Interviewer: The target is the Na+-translocating membrane potential-generating system MpsC domain-containing protein from Pleurocapsales: MAQNLPTSGQLERNLSQSIQKLYRQELEHSPSKVTCQLFGNQLAIVIEDALTAVEKTLANTEEDSKTVKQLNGAINEAIESKLKTLIEEILAVDVHDILFDSTLKTNRTGAIVTLAQPPQVRNPESIPKNKNGKSNK

The starting nanobody, numbered sequentially along its chain, is: EVQLQESGGGLVQAGGSLRLSCAASGSPFQMPAEGWYRQAPGKQREVVAVIFSGGIRVYVDSVKGRFTISRDNAKNTVYLQMNSLKPEDTAVYYCNVSGFRRVFGGEWGKGTLVTVSS

Predicted complex (target, then binder):
Amino acid sequence: MAQNLPTSGQLERNLSQSIQKLYRQELEHSPSKVTCQLFGNQLAIVIEDALTAVEKTLANTEEDSKTVKQLNGAINEAIESKLKTLIEEILAVDVHDILFDSTLKTNRTGAIVTLAQPPQVRNPESIPKNKNGKSNK
Amino acid sequence: EVQLQESGGGLVQAGGSLRLSCAASGSPFQMPAEGWYRQAPGKQREVVAVIFSGGIRVYVDSVKGRFTISRDNAKNTVYLQMNSLKPEDTAVYYCNVSGFRRVFGGEWGKGTLVTVSS
Repeated sequence: MAQNLPTSGQLERNLSQSIQKLYRQELEHSPSKVTCQLFGNQLAIVIEDALTAVEKTLANTEEDSKTVKQLNGAINEAIESKLKTLIEEILAVDVHDILFDSTLKTNRTGAIVTLAQPPQVRNPESIPKNKNGKSNK
Repeated sequence: EVQLQESGGGLVQAGGSLRLSCAASGSPFQMPAEGWYRQAPGKQREVVAVIFSGGIRVYVDSVKGRFTISRDNAKNTVYLQMNSLKPEDTAVYYCNVSGFRRVFGGEWGKGTLVTVSS
């Protein structure tokens, strides 16, 4: 029976809260906002105020941001495997691919996650469809 | 108040190894992040490695695979193991802990000099 399944909104809220917790626990930093949106078999994640204190300090004192960009990339690479595990646990589906990057000037990290299949929810019509999806509406 | 002391620098031939130490005193070792930085003469200061309290370790590309950052909480000490040293690693090395002594907005400490000869 599908009645015991979460809604897509419940999954999205759980992801947002769990990603904030992941950043706090692993990187000693709490982003100001995490937004998660399912669409088709994909997940969009936006993390506002994602830079750690170390990255912010370097960005304020480095006129050439090459080193700050390298550090940001290394942090993102290290957190990505933990993020993959977290998403798979919460959505109960395998992650096929993650595109994950940051904009240092606006202090924002984004990800597009491709899932092996859409997560099971009791309100599947609420998930926006990709162009290969079918609908009887 | 936390005070940090870098040590372990010296003169070493290319291909050699050094272990730098950063000893913390004055407060419990509960800092969220600790890092090593370096500055060669006439160049901008750069981050080398950072260790977060959750165990994540990050490195800049130029040292990845050669340097290892680690922490010994019993000794309140952070280490930088530097292997396969190259002349371009020559710099004064500094440590920093989160809790923000004024690493980037004030005077740096003395650091520890690493010189790698060819």

All structures and outcomes here are computed predictions, and none comes from measurement.

What happens in the first round, with Ile56→Leu in the binder's CDR2?

Designer: It ranks higher and becomes the reference, the design that later substitutions build on. Isoleucine touches the target's Glu26, Ala78 and Lys82, whereas leucine keeps only Ala78, and binder Val47 loses target Thr67. Leucine's different branching may fit better, but the contacts don't explain the gain.

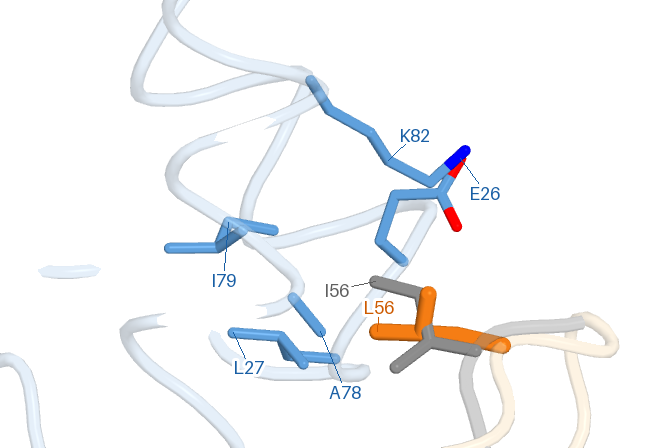
Ile56→Leu near target Glu26, Ala78 and Lys82, with the old side chain gray, the new one orange and target residues blue. These views use one predicted model apiece and draw its polar contacts as dashes; the discussion ignores those that don't recur across predictions.

Interviewer: What about Phe52→Tyr/Leu56→Thr/Arg57→Met/Val58→Pro, all in CDR2?

Designer: That ranks lower. Tyr52 adds a hydrogen bond to target Thr52, and Thr56 trades target Ala78 for Leu27 and hydrogen bonding with Glu26. Pro58 keeps valine's partners, Met57 finds no lasting one, and binder Ser53 loses its backbone bond to target Glu28. The new polar contacts may not repay the cost of shedding water.

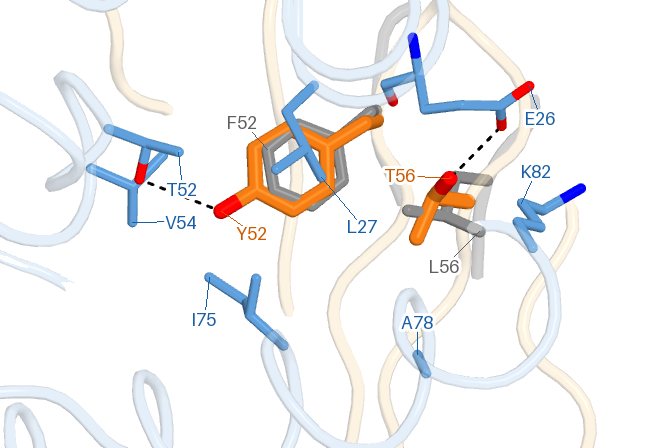
Phe52→Tyr/Leu56→Thr beside target Glu26, Leu27, Thr52 and Ile75.

Interviewer: And Ala33→Trp in CDR1?

Designer: It is predicted to weaken binding. Alanine only grazes target Glu28 and Val54. Tryptophan rests against that valine, but binder Phe52 loses target Thr52, and binder Ser53 its backbone bond to Glu28. The large ring probably crowds its neighbours.

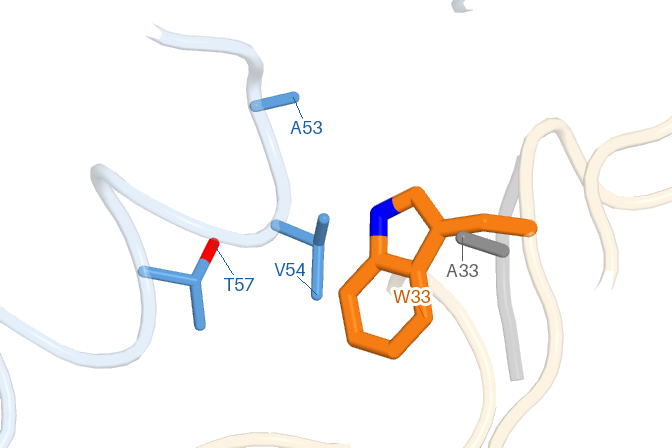
Ala33→Trp with target Ala53, Val54 and Thr57.

Interviewer: How does Phe52→Trp/Ser53→Val/Ser98→Thr/Gly99→Phe fare, across CDR2 and CDR3?

Designer: It ranks below the reference. Trp52 bonds to the backbone of target Leu27 but leaves Thr52, and Val53 touches target Glu28 without serine's hydrogen bonds. Thr98 loses the backbone bond to target Thr57, while Phe99 adds little. Binder Val47 and Val50 also let go of target Gln70 and Leu71. No single substitution can be blamed.

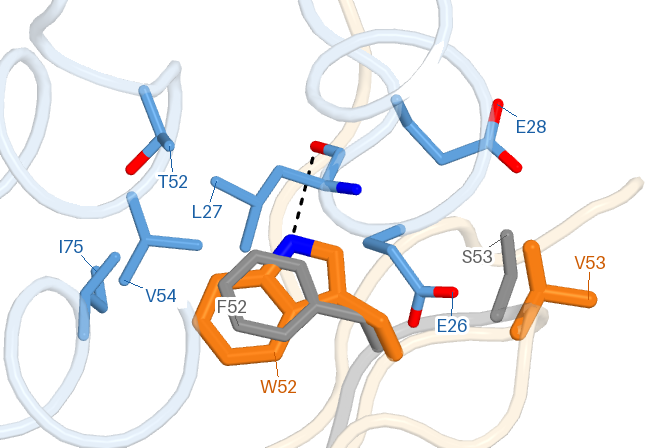
Phe52→Trp/Ser53→Val near target Leu27, Glu28, Thr52 and Ile75.

Interviewer: What does Phe100→Gln do in CDR3?

Designer: The ranking is essentially unchanged, so the reference stays. Neither side chain holds a steady contact with the target, which may explain the indifference. Binder Phe104 picks up target Thr61, with no evident benefit.

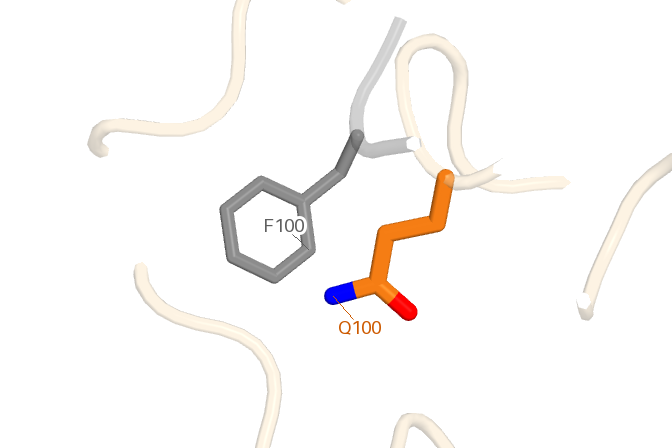
Phe100→Gln, with no target residue close enough to draw.

Interviewer: And Leu56→Ile/Ser98→Trp/Gly99→Gln?

Designer: Predicted binding weakens. Ile56 regains target Glu26, Trp98 lies against target Val54 and Thr57 without serine's backbone bond, and Gln99 has no stable partner. Binder Arg45, Val47 and Val50 lose contacts with target Thr67, Gln70 and Leu71, suggesting a poorer seat on that helix.

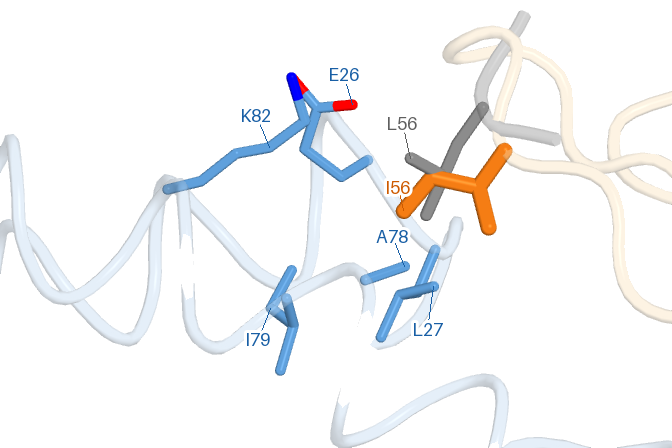
Leu56→Ile beside target Glu26, Ala78 and Lys82.

Interviewer: What comes of Ala33→Asp/Leu56→Asp/Phe104→Trp, one in each CDR?

Designer: It ranks far lower, and the binder cannot be placed reliably. Ala33 and Leu56 lie near the target's acidic Glu26 and Glu28, so aspartates might be repelled there, but there are no trustworthy new contacts to check.

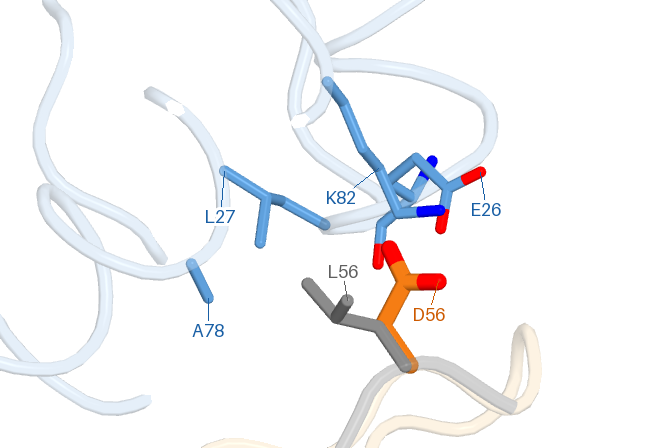
Leu56→Asp laid onto the earlier design's pose, near target Glu26, Ala78 and Lys82.

Interviewer: How about Ala33→Leu/Ser53→Thr/Gly54→Leu/Tyr59→Leu, in CDR1 and CDR2?

Designer: This round ranks lower. Thr53 preserves the hydrogen bonds to target Glu28 and Leu54 reaches target Gln25, while Leu33 and Leu59 offer little contact. In the framework, Arg45 loses its backbone bond to target Thr67, and Val47 shifts from target Gln70 to Thr67. Those changes may outweigh the added packing.

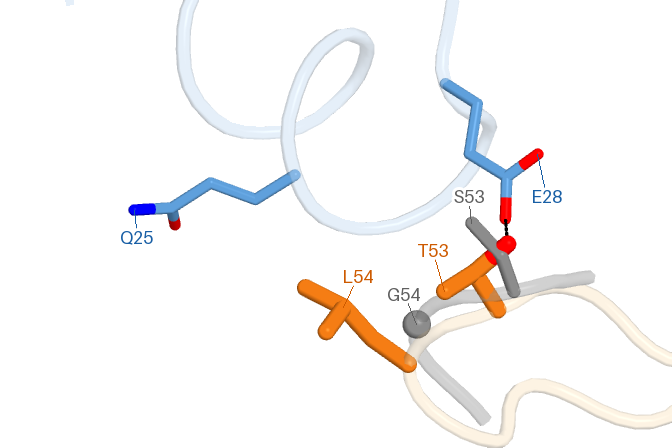
Ser53→Thr/Gly54→Leu with target Gln25 and Glu28.

Interviewer: And Ser98→Ile alone?

Designer: It is expected to weaken binding. Serine sits against target Val54 and makes a backbone hydrogen bond to Thr57; isoleucine merely brushes Val54. Binder Val47, Val50 and Phe52 lose contacts too. I infer that a bigger side chain here keeps the surfaces from settling together.

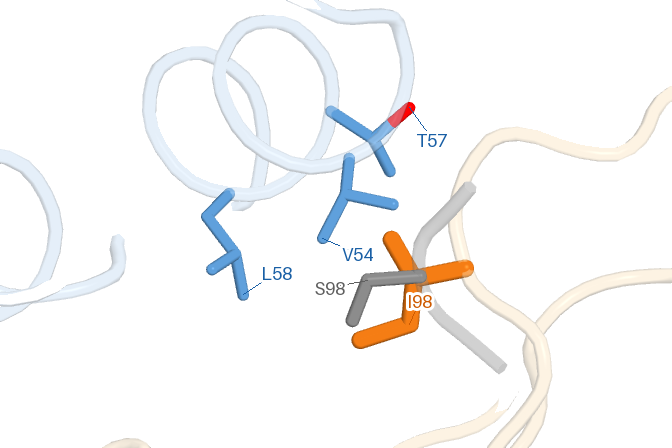
Ser98→Ile beside target Val54, Thr57 and Leu58.

Interviewer: What happens with Leu56→Phe/Val58→Pro/Tyr59→Leu/Ser98→Arg?

Designer: It ranks much lower, with no dependable model of the complex. In the reference, Leu56 and Val58 cover target Ala74, Ile75 and Ala78. Proline could distort the binder's backbone, and arginine could crowd position 98, but their effects can't be separated.

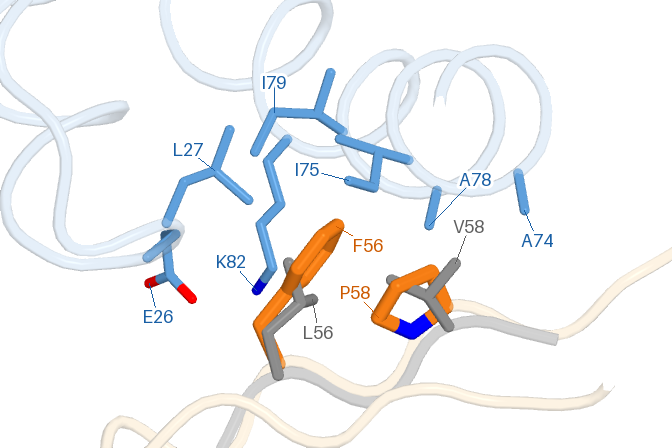
Leu56→Phe/Val58→Pro near target Ala74, Ile75 and Ala78.

Interviewer: And Ser53→Gln/Leu56→Tyr/Ser98→Thr/Gly105→His, in CDR2 and CDR3?

Designer: That falls far below the reference, and its placement is again uncertain. Every substitution adds bulk, including at positions that meet target Glu28, Ala78 and Val54. Crowding is plausible, though only a guess.

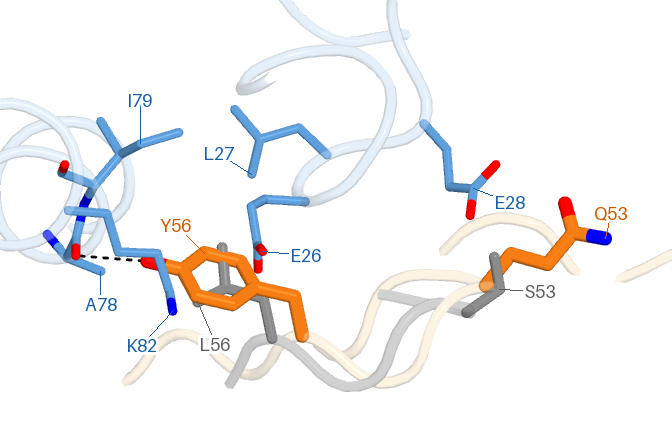
Ser53→Gln/Leu56→Tyr with target Glu26, Glu28 and Ala78.

Interviewer: What about Pro32→Val/Phe104→Pro/Gly105→Tyr/Gly106→Ser, in CDR1 and CDR3?

Designer: This is predicted to strengthen binding and becomes the reference. Val32 keeps proline's contact with target Glu28. Binder positions 104 to 106 previously did little more than graze target Thr57; now Pro104 meets target Lys56, Ser106 rests on Thr57, and Tyr105 skims it.

Elsewhere, binder Arg45 gains a salt bridge to target Asp64, Val47 a backbone bond to target Gln70, and Phe100 contact with target Ala53, although Ser53 loses its backbone bond to Glu28. Adding proline and replacing flexible glycines may steady CDR3, but the credit belongs to the whole set.

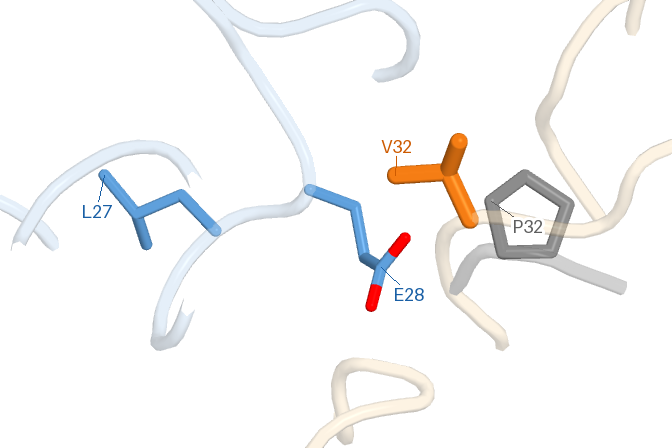
Pro32→Val beside target Leu27 and Glu28.

Interviewer: How does Gly54→Ile/Val58→Leu/Asn96→Asp/Tyr105→Gln do, in CDR2 and CDR3?

Designer: It ranks far lower, and the binder docks differently. Its residue 58 leaves target Ala74 and Ile75 for Leu99, Asp101, Ala111 and Ile112. Ile54 meets target Val46 and Arg108, Asp96 meets target Phe39, and Gln105 has no steady partner. These contacts belong to another arrangement and don't reveal what disfavors the original.

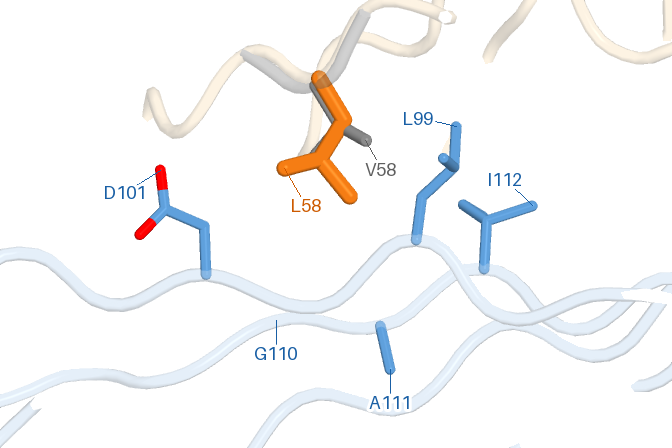
Val58→Leu with the old binder laid onto the new pose, near target Leu99, Asp101, Ala111 and Ile112.

Interviewer: And Phe52→Leu/Ser53→Arg/Tyr59→Phe/Tyr105→Leu?

Designer: Predicted binding weakens sharply, despite a salt bridge from Arg53 to target Glu28. Leu52 keeps target Leu27 and Ile75 but misses Thr52 and Val54, which the phenyl ring reaches. Phe59 and Leu105 remain peripheral. The binder's Arg45 salt bridge and its Phe100 and Pro104 contacts vanish too, apparently more than the new charge pair can offset.

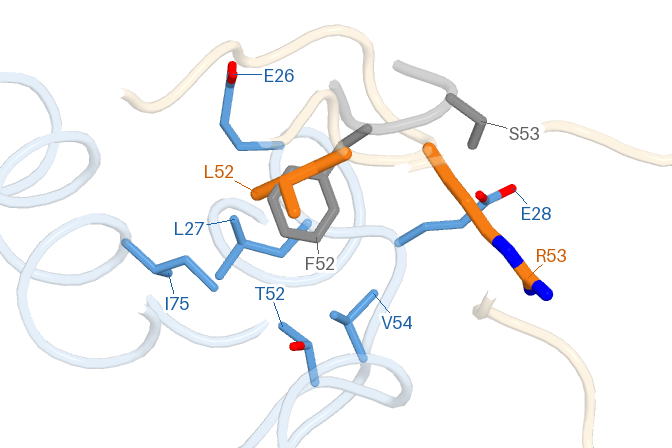
Phe52→Leu/Ser53→Arg with target Leu27, Glu28, Thr52, Val54 and Ile75.

Interviewer: What does Ser53→Val/Gly54→Ser/Phe100→Gln give?

Designer: It ranks higher and is carried forward as the reference. Where glycine hardly meets the target, Ser54 lies against target Glu26 and hydrogen-bonds to its backbone. Val53 keeps contact with target Glu28 without a hydrogen bond. Gln100 largely releases target Ala53, which Pro104 picks up, and binder Ala33 loses target Val54. Ser54's bond may compensate for Ser53's, though no variant isolates it.

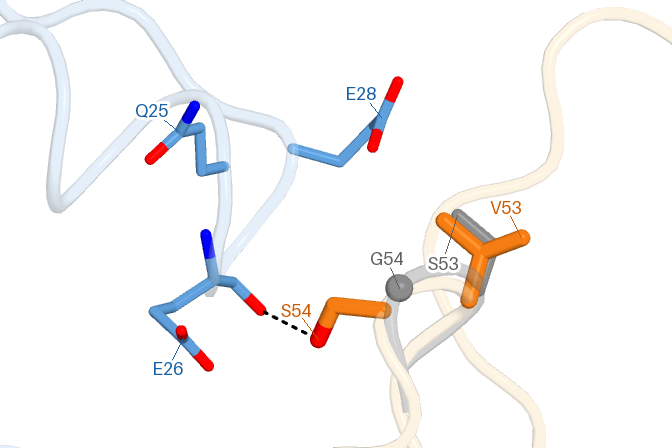
Ser53→Val/Gly54→Ser beside target Gln25, Glu26 and Glu28.

Interviewer: And Ser54→Glu/Leu56→Asp/Pro104→Gly/Tyr105→His?

Designer: The ranking drops steeply, and no reliable arrangement emerges. The substitutions replace the binder's partners for target Glu26, Ala78 and Lys56. Acidic side chains near Glu26 could be repelled, and glycine could loosen CDR3, but both explanations are inferences.

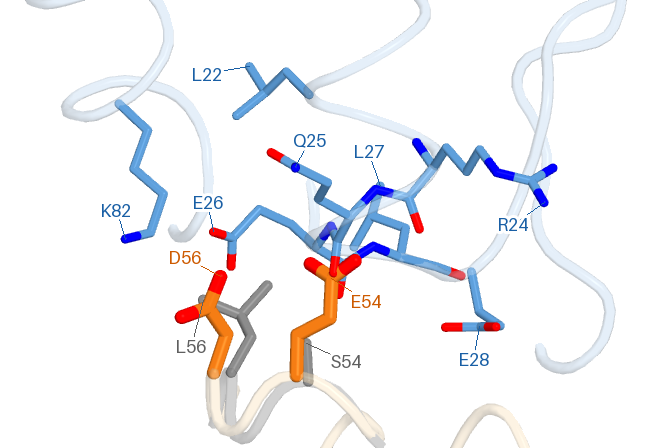
Ser54→Glu/Leu56→Asp laid onto the earlier design's pose, near target Gln25, Glu26, Glu28 and Lys82.

Interviewer: How about Val53→His/Ser98→Phe/Pro104→Asp?

Designer: It is predicted to weaken binding greatly. His53 still touches target Glu28, and Phe98 extends from target Val54 to Thr57 and Leu58. However, Asp104 loses proline's hold on target Ala53 and Lys56, and binder Ser106 leaves Thr57. Either bulk at 98 or the loss of proline could displace the loop.

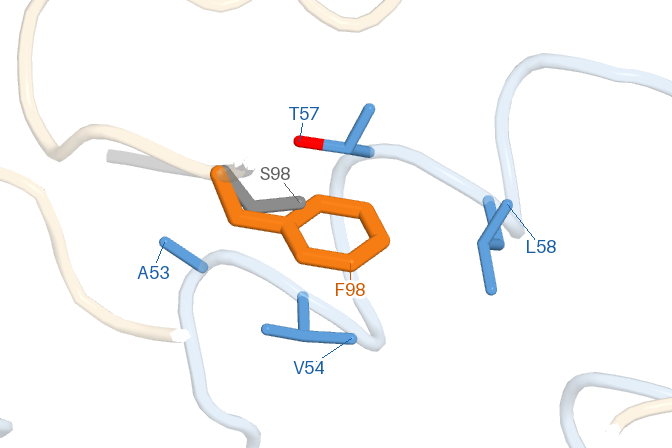
Ser98→Phe with target Ala53, Val54, Thr57 and Leu58.

Interviewer: And Leu56→Asn alone?

Designer: It ranks lower, so leucine stays. Asparagine gives up target Ala78 and only skims Glu26, Leu27 and Lys82. Since it is similar in size but polar, this suggests that nonpolar contact with Ala78 matters.

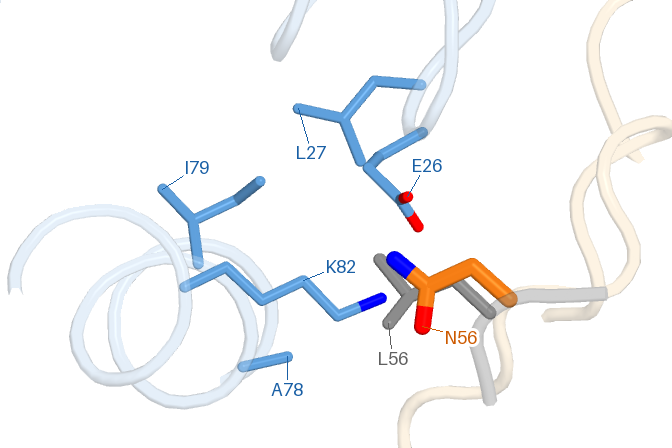
Leu56→Asn near target Glu26, Leu27, Ala78 and Lys82.

Interviewer: Which design comes out best overall?

Designer: The one carrying Pro32→Val/Ser53→Val/Gly54→Ser/Ile56→Leu/Phe100→Gln/Phe104→Pro/Gly105→Tyr/Gly106→Ser. It ranks far higher than the start, with a confidently predicted interface. Its sequence is: EVQLQESGGGLVQAGGSLRLSCAASGSPFQMVAEGWYRQAPGKQREVVAVIFVSGLRVYVDSVKGRFTISRDNAKNTVYLQMNSLKPEDTAVYYCNVSGQRRVPYSEWGKGTLVTVSS

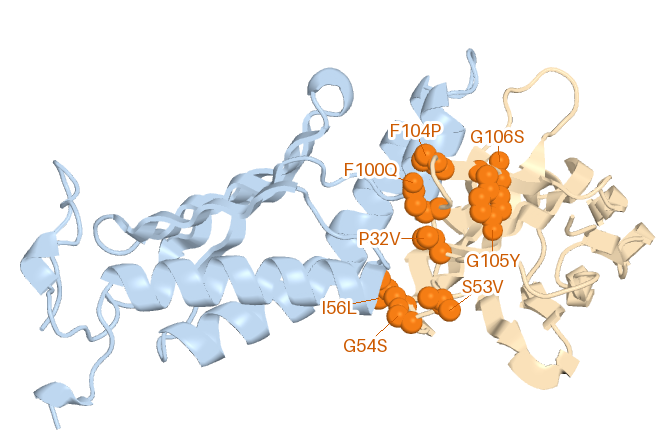
The final complex, with the target pale blue, the binder pale orange and side chains that differ from the start as orange spheres.

Interviewer: What does this target want from a binder?

Designer: The predictions favor a largely nonpolar surface fitted to its helices. In CDR2, that means phenylalanine at 52 spanning target Leu27, Thr52, Val54 and Ile75, leucine at 56 on target Ala78, and valine at 58 on target Ala74 and Ile75. Binder Tyr37, Val47, Val50, Val60 and Trp108 extend that surface over target Leu58, Thr67, Gln70 and Leu71, while framework Arg45 and Lys64 pair with target Asp64 and Glu77.

Along the target's acidic stretch, the best design uses neutral residues: valines at 32 and 53 against target Glu28, and serine at 54 bonding to the backbone of target Glu26. In CDR3, the predictions favor a small serine at 98 against target Val54, with Pro104 and Ser106 along the same helix, though those two are supported only as part of a group.

They disfavor larger residues at binder positions 33 and 98, polar ones at 56 and, judging from combined substitutions only, replacing Phe52 or putting acidic groups near target Glu26 and Glu28. An extra hydrogen bond, salt bridge or ring is best avoided when it comes at the cost of packing across the rest of the interface.